Interviewer: The target is an N-acetyltransferase domain-containing protein from Alkanindiges.

Target sequence: MPIVDLRHYPYYLPLLAQWHFAEWAYLHPGCSIGMLEQDMQKYLQPDFLPSMFIMLDQQQLLGSSSIVANDLATRPQLSPWLANVYVHSSYRGQGMGRQLVQFAMQQAKAAGVKRLYLFTADQQAFYHSMGWQSLDHEIIEGTEQTIMCLDFD

Starting minibinder: MKKDLSPEEKEIVLKAFVQILHLLLDNRDKLTKEEVKDILEAFKKFAGEFMKHYIEMFLRFWDKANQ

Predicted structure:
């Protein structure tokens, strides 16, 4: 199943925004889907950072991953980040999340990234299995998050 | 529409929208922009006014895709 850059298929943006909003709106009180869609316009610009990647199966949107400059406001010195890893509930449990993460890692490496970050509340073992290491912890909106990193050689 | 669509109903509409867009792009050499606009306006009338912004975004993409 191909993973492609949202820049070349921007008409998927509304559907992807609806999926992201349903998944993460509770972490962003006061954020509307319109505000999310406006923010997502950044992925349509030509610069690699940020980039949004989408998985397609014969035009069907399955999921996403992204590389972004900033993802945690308390850690502005950490950049870039793997973020927005999502697989629609109808397609979960089939290894697509791993493929989306691995694709984003490959794109970041090809773009010259030396260290990539993420934070996760409960997927530490998943990312550890792909070579990520725990770096730090932080409480975000009442939930403990693990900050992890991956070094490219 | 008398009421706002549920999240599930909006998802169905947006999936249908994407399929229509692929059909238009696959046939872009046979269609004018005005024909594309007419088709998408018919879809908006059926699906609801919330589609207006998404159609405008696609029409900007249409211009770039045909250059």
């Amino acid at each position: 199943m191909p993973i492609v850059d949202l820049r070349h298929y921007p008409y998927y943006l509304p559907l992807l925004a609806q999926w992201h909003f349903a998944e993460w709106a509770y972490l962003h009180p006061g954020c509307s889907i319109g505000m999310l869609e406006q923010d997502m316009q950044k992925y349509l610009q030509p610069d690699f950072l940020p980039s949004m990647f989408i998985m397609l199966d014969q035009q069907q949107l399955l999921g996403s991953s992204s590389i972004v400059a900033n993802d945690l406001a308390t850690r502005p010195q950490l950049s870039p980040w793997l973020a927005n890893v999502y697989v629609h509930s109808s397609y979960r449990g089939q290894g697509m999340g791993r493929q989306l993460v691995q694709f984003a890692m490959q794109q970041a490496k090809a773009a010259g990234v030396k260290r990539l970050y993420l934070f996760t509340a409960d997927q530490q073992a998943f990312y550890h299995s792909m070579g990520w290491q725990s770096l730090d912890h932080e409480i975000i909106e009442g939930t403990e998050q693990t900050i992890m990193c991956l070094d490219f050689d | 529409m008398k009421k706002d669509l549920s999240p599930e109903e909006k998802e169905i509409v947006l999936k249908a929208f994407v399929q229509i867009l692929h059909l238009l792009l696959d046939n872009r050499d046979k269609l004018t922009k005005e024909e594309v606009k007419d088709i998408l306006e018919a879809f908006k009338k059926f699906a609801g006014e919330f589609m207006k912004h998404y159609i405008e975004m696609f029409l900007r993409f249409w211009d770039k895709a045909n250059q």

All structures here are computed, and every effect on binding is judged from those models rather than measured.

What does the binder mutation L14Y do?

Designer: Computed binding goes down. The binder's L14, in helix 1, rests against P14 and L15 of the target, and with tyrosine there the complex cannot be modelled with confidence. A bulky ring with a polar tip may fit this nonpolar spot less well than leucine. The starting design remains the running best.

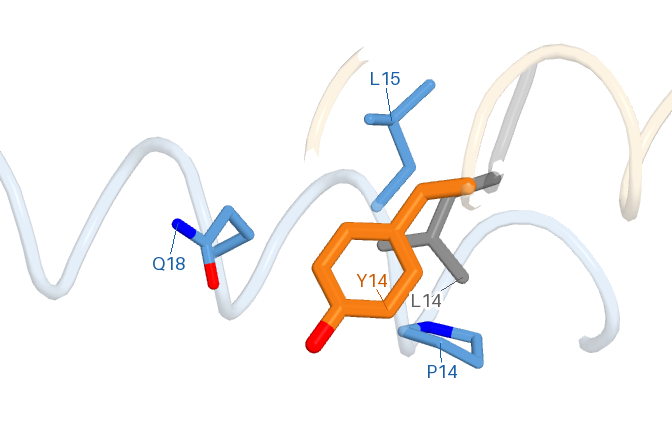
Binder mutation L14Y beside target P14, L15 and Q18, with the old side chain gray, the new one orange and target residues blue. These views use one predicted model apiece and draw its polar contacts as dashes; the discussion ignores those that don't recur across predictions.

Interviewer: How about P7Y with L25I, both in helix 1?

Designer: The modelled interaction is essentially unchanged. The binder's P7 makes a backbone hydrogen bond to target Q18, which tyrosine trades for packing against target Q18 and A22. Isoleucine at 25 touches target Y11, as leucine does. Neither mutation is carried forward.

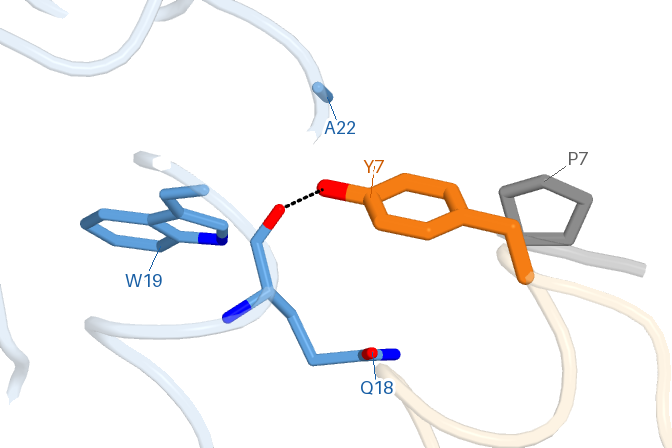
P7Y with target Q18, W19 and A22.

Interviewer: And L25E together with Y54Q?

Designer: That pair is predicted to weaken binding sharply, and is dropped. Binder L25 lies against target Y11, while binder Y54, in helix 3, contacts target P14 and E37 and hydrogen-bonds to the latter. The candidate has no reliable placement on the target. Both mutations replace packing surface with polar groups, but their effects cannot be separated.

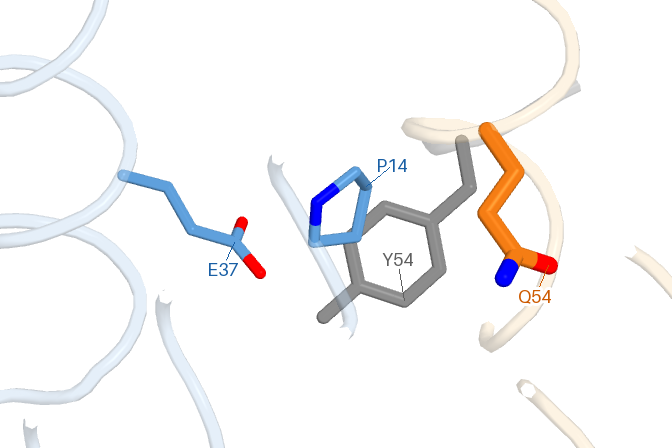
Y54Q with target P14 and E37.

Interviewer: What happens with K10R and V18I?

Designer: Computed binding goes up substantially. Binder K10 only grazes target Q18, whereas arginine forms a salt bridge with target E37. Isoleucine at 18 keeps valine's contact with target Y12 and also reaches target L15. Binder E11 gains packing on that same leucine but loses a hydrogen bond to target H88. Both the charge pairing and the fuller hydrophobic contact could contribute. This candidate becomes the running best.

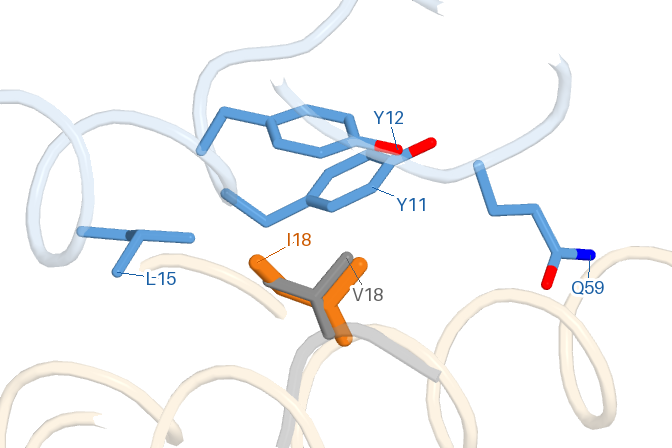
V18I with target Y11, Y12, L15 and Q59.

Interviewer: On that background, what about E11K with Y54I?

Designer: The calculation strongly disfavors it, so the running best stands. Binder E11 sits against target L15 and W19 and hydrogen-bonds to the tryptophan, a bond lysine could not accept. Isoleucine at 54 lacks the hydroxyl that tyrosine offers target E37. Either loss might matter, but the model is too uncertain to show the new contacts.

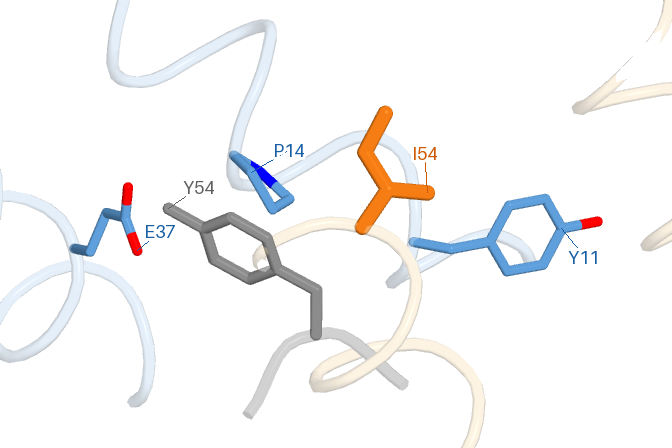
Y54I with target Y11, P14 and E37.

Interviewer: How does I18M with L25F fare?

Designer: The modelled interaction gets weaker. Methionine still meets target Y12 and L15, and phenylalanine touches target P10 as well as Y11, but the binder shifts. Its K15 and Q19 gain hydrogen bonds to target Q60 and Q58, respectively, while its P7 and E11 lose theirs to target Q18 and W19. The new side chains may suit one end of helix 1 at the other's expense. Neither is kept.

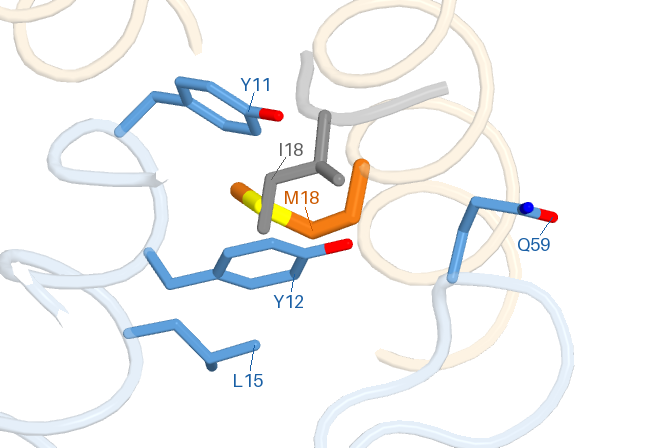
I18M with target Y11, Y12, L15 and Q59.

Interviewer: What about L25K with F58L?

Designer: Computed binding falls a long way. Binder L25 and F58, the latter in helix 3, both pack against target Y11, and neither replacement holds a stable contact with the target. The binder repositions, bringing its F50 onto target L13 and P14 while its Y54 leaves target P14 and E37. Losing the hydrophobic cover around target Y11 plausibly unseats it. The running best stays.

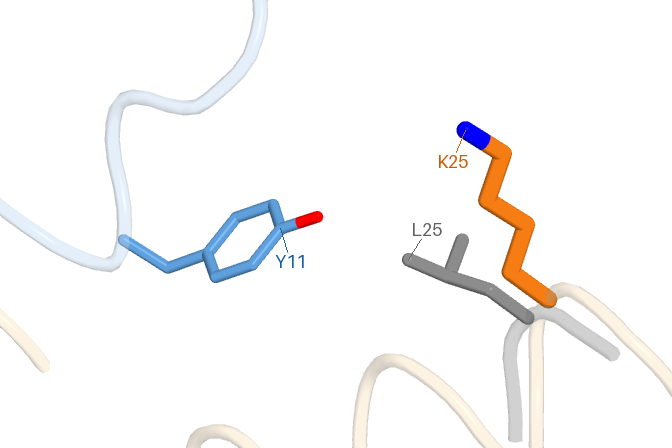
L25K with target Y11.

Interviewer: And H22D alone?

Designer: It is predicted to weaken binding. The binder's H22, in helix 1, packs against target Y11 and Q59 and hydrogen-bonds to target Y12. Aspartate keeps the packing but bonds to Y11 instead. Losing the Y12 bond, or confining a negative charge among these rings, may be the cost. Histidine stays in the running best.

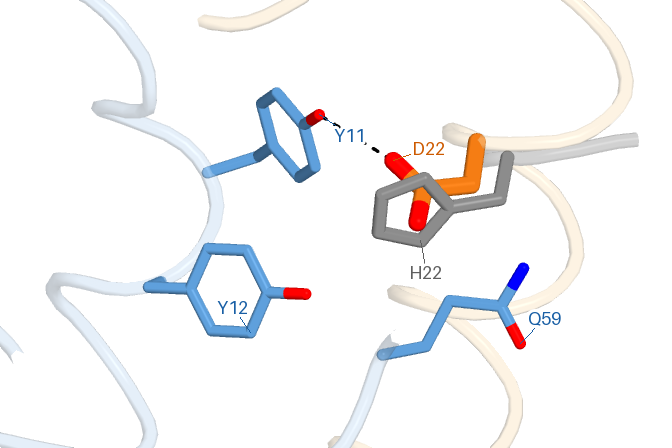
H22D with target Y11, Y12 and Q59.

Interviewer: What comes of K15R with Y54H?

Designer: The modelled interaction gets much weaker, and the pair is set aside. Binder K15, in helix 1, lies along target L15, whereas arginine merely brushes target L15 and Q60. Histidine at 54 retains the contact with target P14 and the hydrogen bond to E37, but no longer packs against that glutamate. Both positions lose packing, though neither can be singled out.

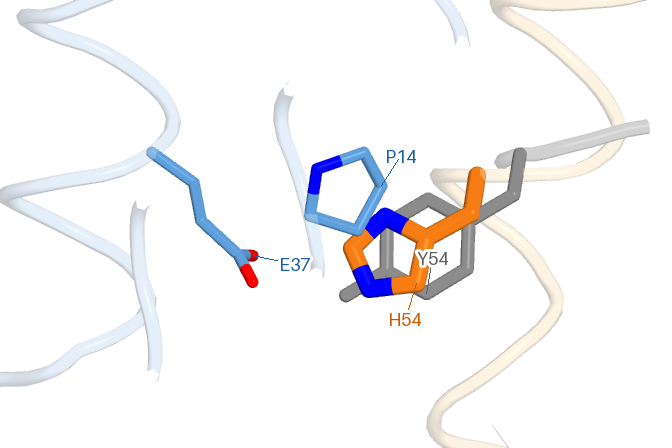
Y54H with target P14 and E37.

Interviewer: What does L25R do by itself?

Designer: It is heavily disfavored by the calculation. Leucine packs against target Y11, but arginine makes only glancing contact with target H8, Y9 and Y11. The binder's F61, in helix 3, also loses its contact with target Y11. This single mutation suggests that 25 needs a nonpolar side chain, consistent with the glutamate and lysine candidates. L25 is retained.

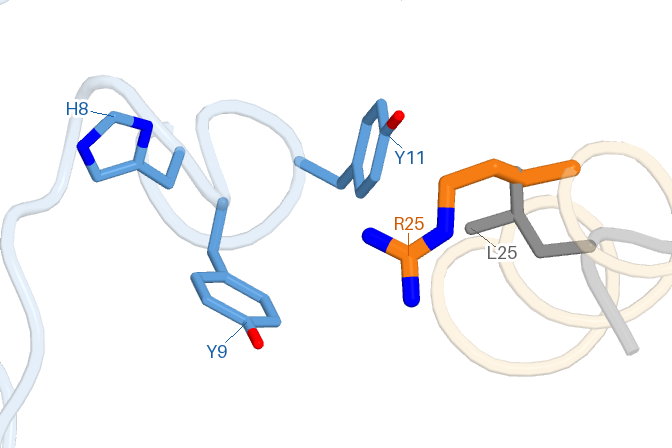
L25R with target H8, Y9 and Y11.

Interviewer: And L21D combined with Y54E?

Designer: Computed binding drops steeply, leaving the running best in place. Binder L21 is another helix 1 residue against target Y11, and Y54 is the partner of target E37. No dependable complex emerges, so I can only infer that aspartate suits the ring poorly and that glutamate could repel E37.

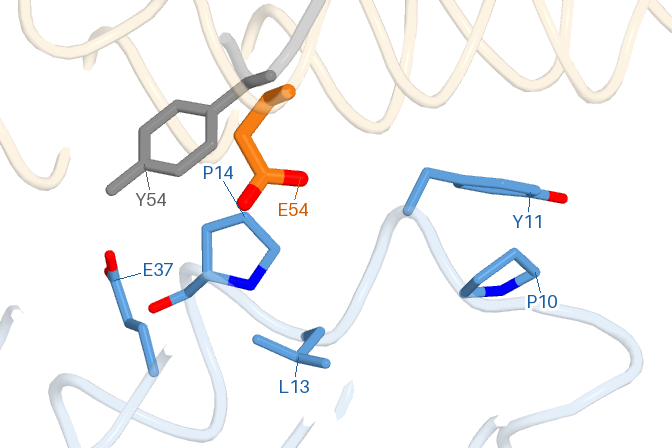
Y54E laid onto the earlier design's pose, with target P10, Y11, L13, P14 and E37.

Interviewer: How does P7L with Y54P come out?

Designer: Predicted binding stays about level. Leucine at 7 keeps the backbone bond to target Q18 and adds packing on target Q18 and F21. Proline at 54 touches target P14 but gives up E37. Elsewhere, binder L14 reaches target Q18 and binder M57 reaches target P10 and L13, while binder E11 slips off target L15. Gains and losses may cancel, and the pair is not adopted.

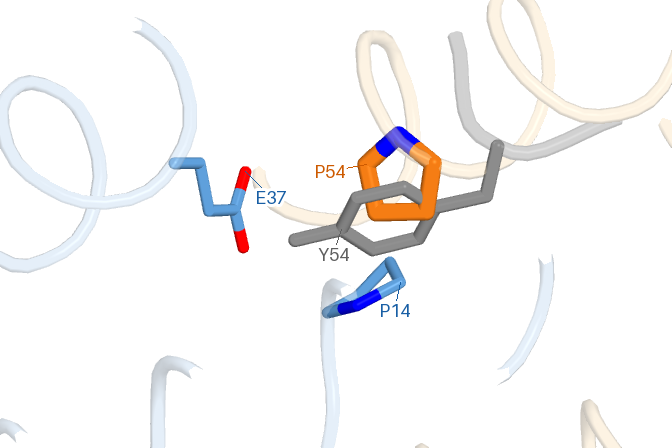
Y54P with target P14 and E37.

Interviewer: What about H22N?

Designer: The calculation favors it. Asparagine keeps histidine's packing on target Y11 and Q59 and its hydrogen bond to target Y12, and adds one to Y11. Binder E11 also regains its bond to target H88. Asparagine is about the size of aspartate, but is neutral and can both donate and accept hydrogen bonds, which may explain their opposite outcomes. H22N joins the running best.

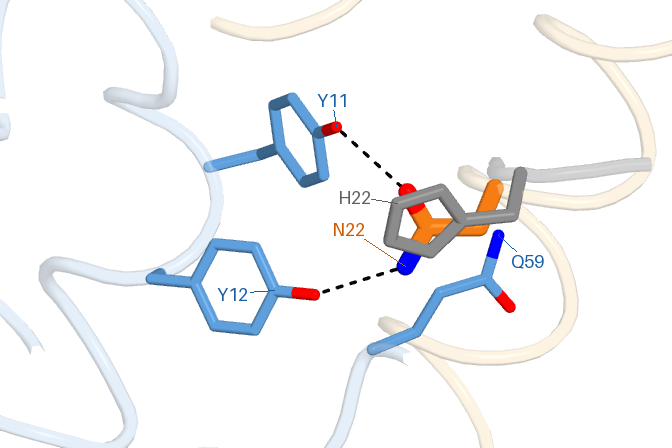
H22N with target Y11, Y12 and Q59.

Interviewer: And P7L paired with A65V?

Designer: The modelled interaction gets stronger, though the contacts do not explain why. Leucine at 7 makes the same backbone bond to target Q18 as proline. Position 65, in helix 3, has no lasting target contact as either alanine or valine, and binder E11 loses its bond to target H88. Both mutations enter the running best, with the credit unresolved.

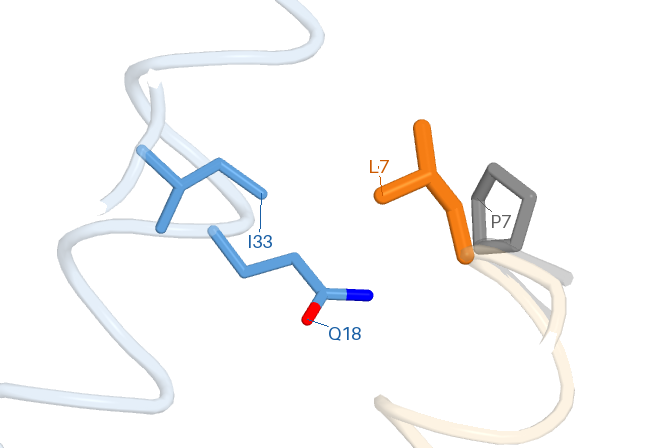
P7L with target Q18 and I33.

Interviewer: What is the effect of M57I?

Designer: It is predicted to weaken binding greatly. The binder's M57, in helix 3, packs against target P14, whereas isoleucine contacts target P10 instead. Both are hydrophobic, so shape is the likely issue: flexible methionine may reach a surface that the shorter, branched isoleucine misses. Methionine stays.

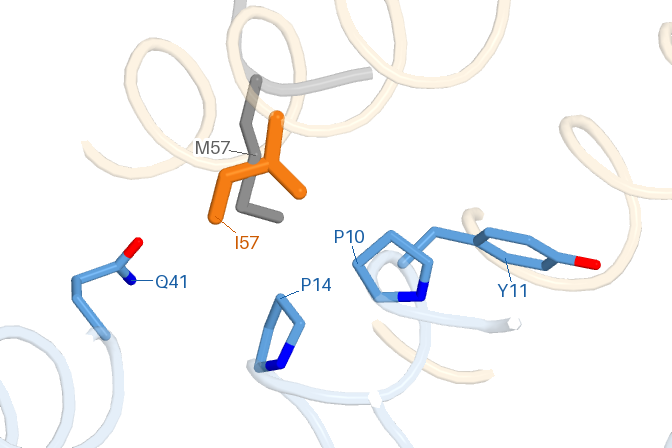
M57I with target P10, Y11, P14 and Q41.

Interviewer: What about Y54P alone, now that leucine occupies 7?

Designer: Computed binding goes down. Proline again touches target P14 but lacks tyrosine's packing and hydrogen bond with target E37, and it may also strain the helix. Added contacts from binder L7, E11 and L14 to target F21, H88 and Q18, respectively, do not make up for it. P7L may have masked this cost in the earlier pair, although the backgrounds differ. Y54 is kept.

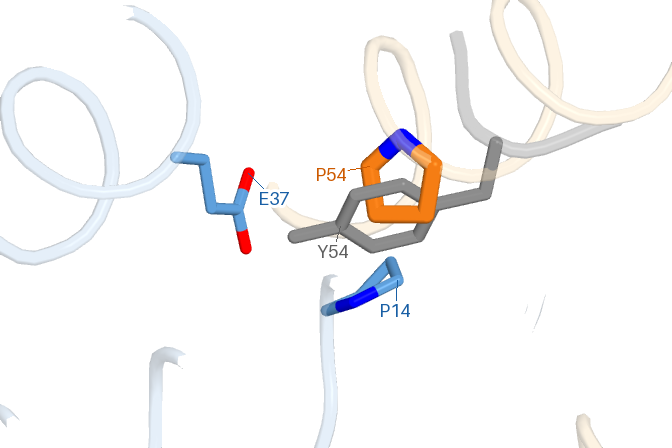
Y54P with target P14 and E37.

Interviewer: And R10Y with M57I?

Designer: The calculation disfavors it by a wide margin. In the running best, binder R10 packs against and hydrogen-bonds to target Q18, besides forming the salt bridge with target E37. Tyrosine packs on target Q18 and I33 but offers E37 only a neutral hydrogen bond. Isoleucine at 57 again trades target P14 for P10, and binder N22 loses packing on target Y11. M57I alone already causes a large predicted loss, so the share of R10Y is unknown. Neither is carried forward.

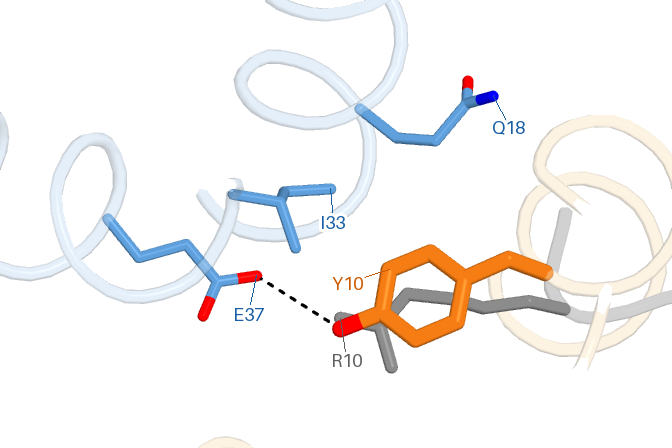
R10Y with target Q18, I33 and E37.

Interviewer: Which design is best overall?

Designer: The one carrying P7L, K10R, V18I, H22N and A65V. Its computed binding is far stronger than the starting design's, and its interface is modelled with confidence.

Final sequence: MKKDLSLEEREIVLKAFIQILNLLLDNRDKLTKEEVKDILEAFKKFAGEFMKHYIEMFLRFWDKVNQ

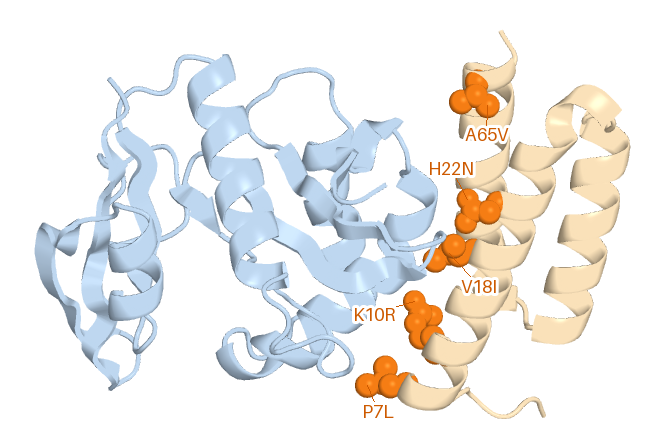
The whole final complex, with the target pale blue, the binder pale orange and side chains that differ from the start as orange spheres.

Interviewer: So what does this target want from a binder?

Designer: The predictions favor hydrophobic cover from helices 1 and 3, edged with polar partners. Binder L21, L25, F58 and F61 surround target Y11. Binder L14, M57 and Y54 cover target P14, while binder L14, K15 and I18 meet target L15.

Among polar contacts, they favor a neutral amide at binder position 22 for target Y11 and Y12, and tyrosine at 54 for target E37. The best model also pairs binder R10 with target E37, E11 with target W19, D26 with target Q59, and the backbone at 7 with target Q18, though these are not tested individually. Position 7 appears to tolerate varied side chains.

The predictions argue against charge at binder position 25, aspartate at 22, tyrosine at 14, isoleucine at 57 and proline at 54. Even a swap between hydrophobic residues is disfavored when it gives up the contact with target P14.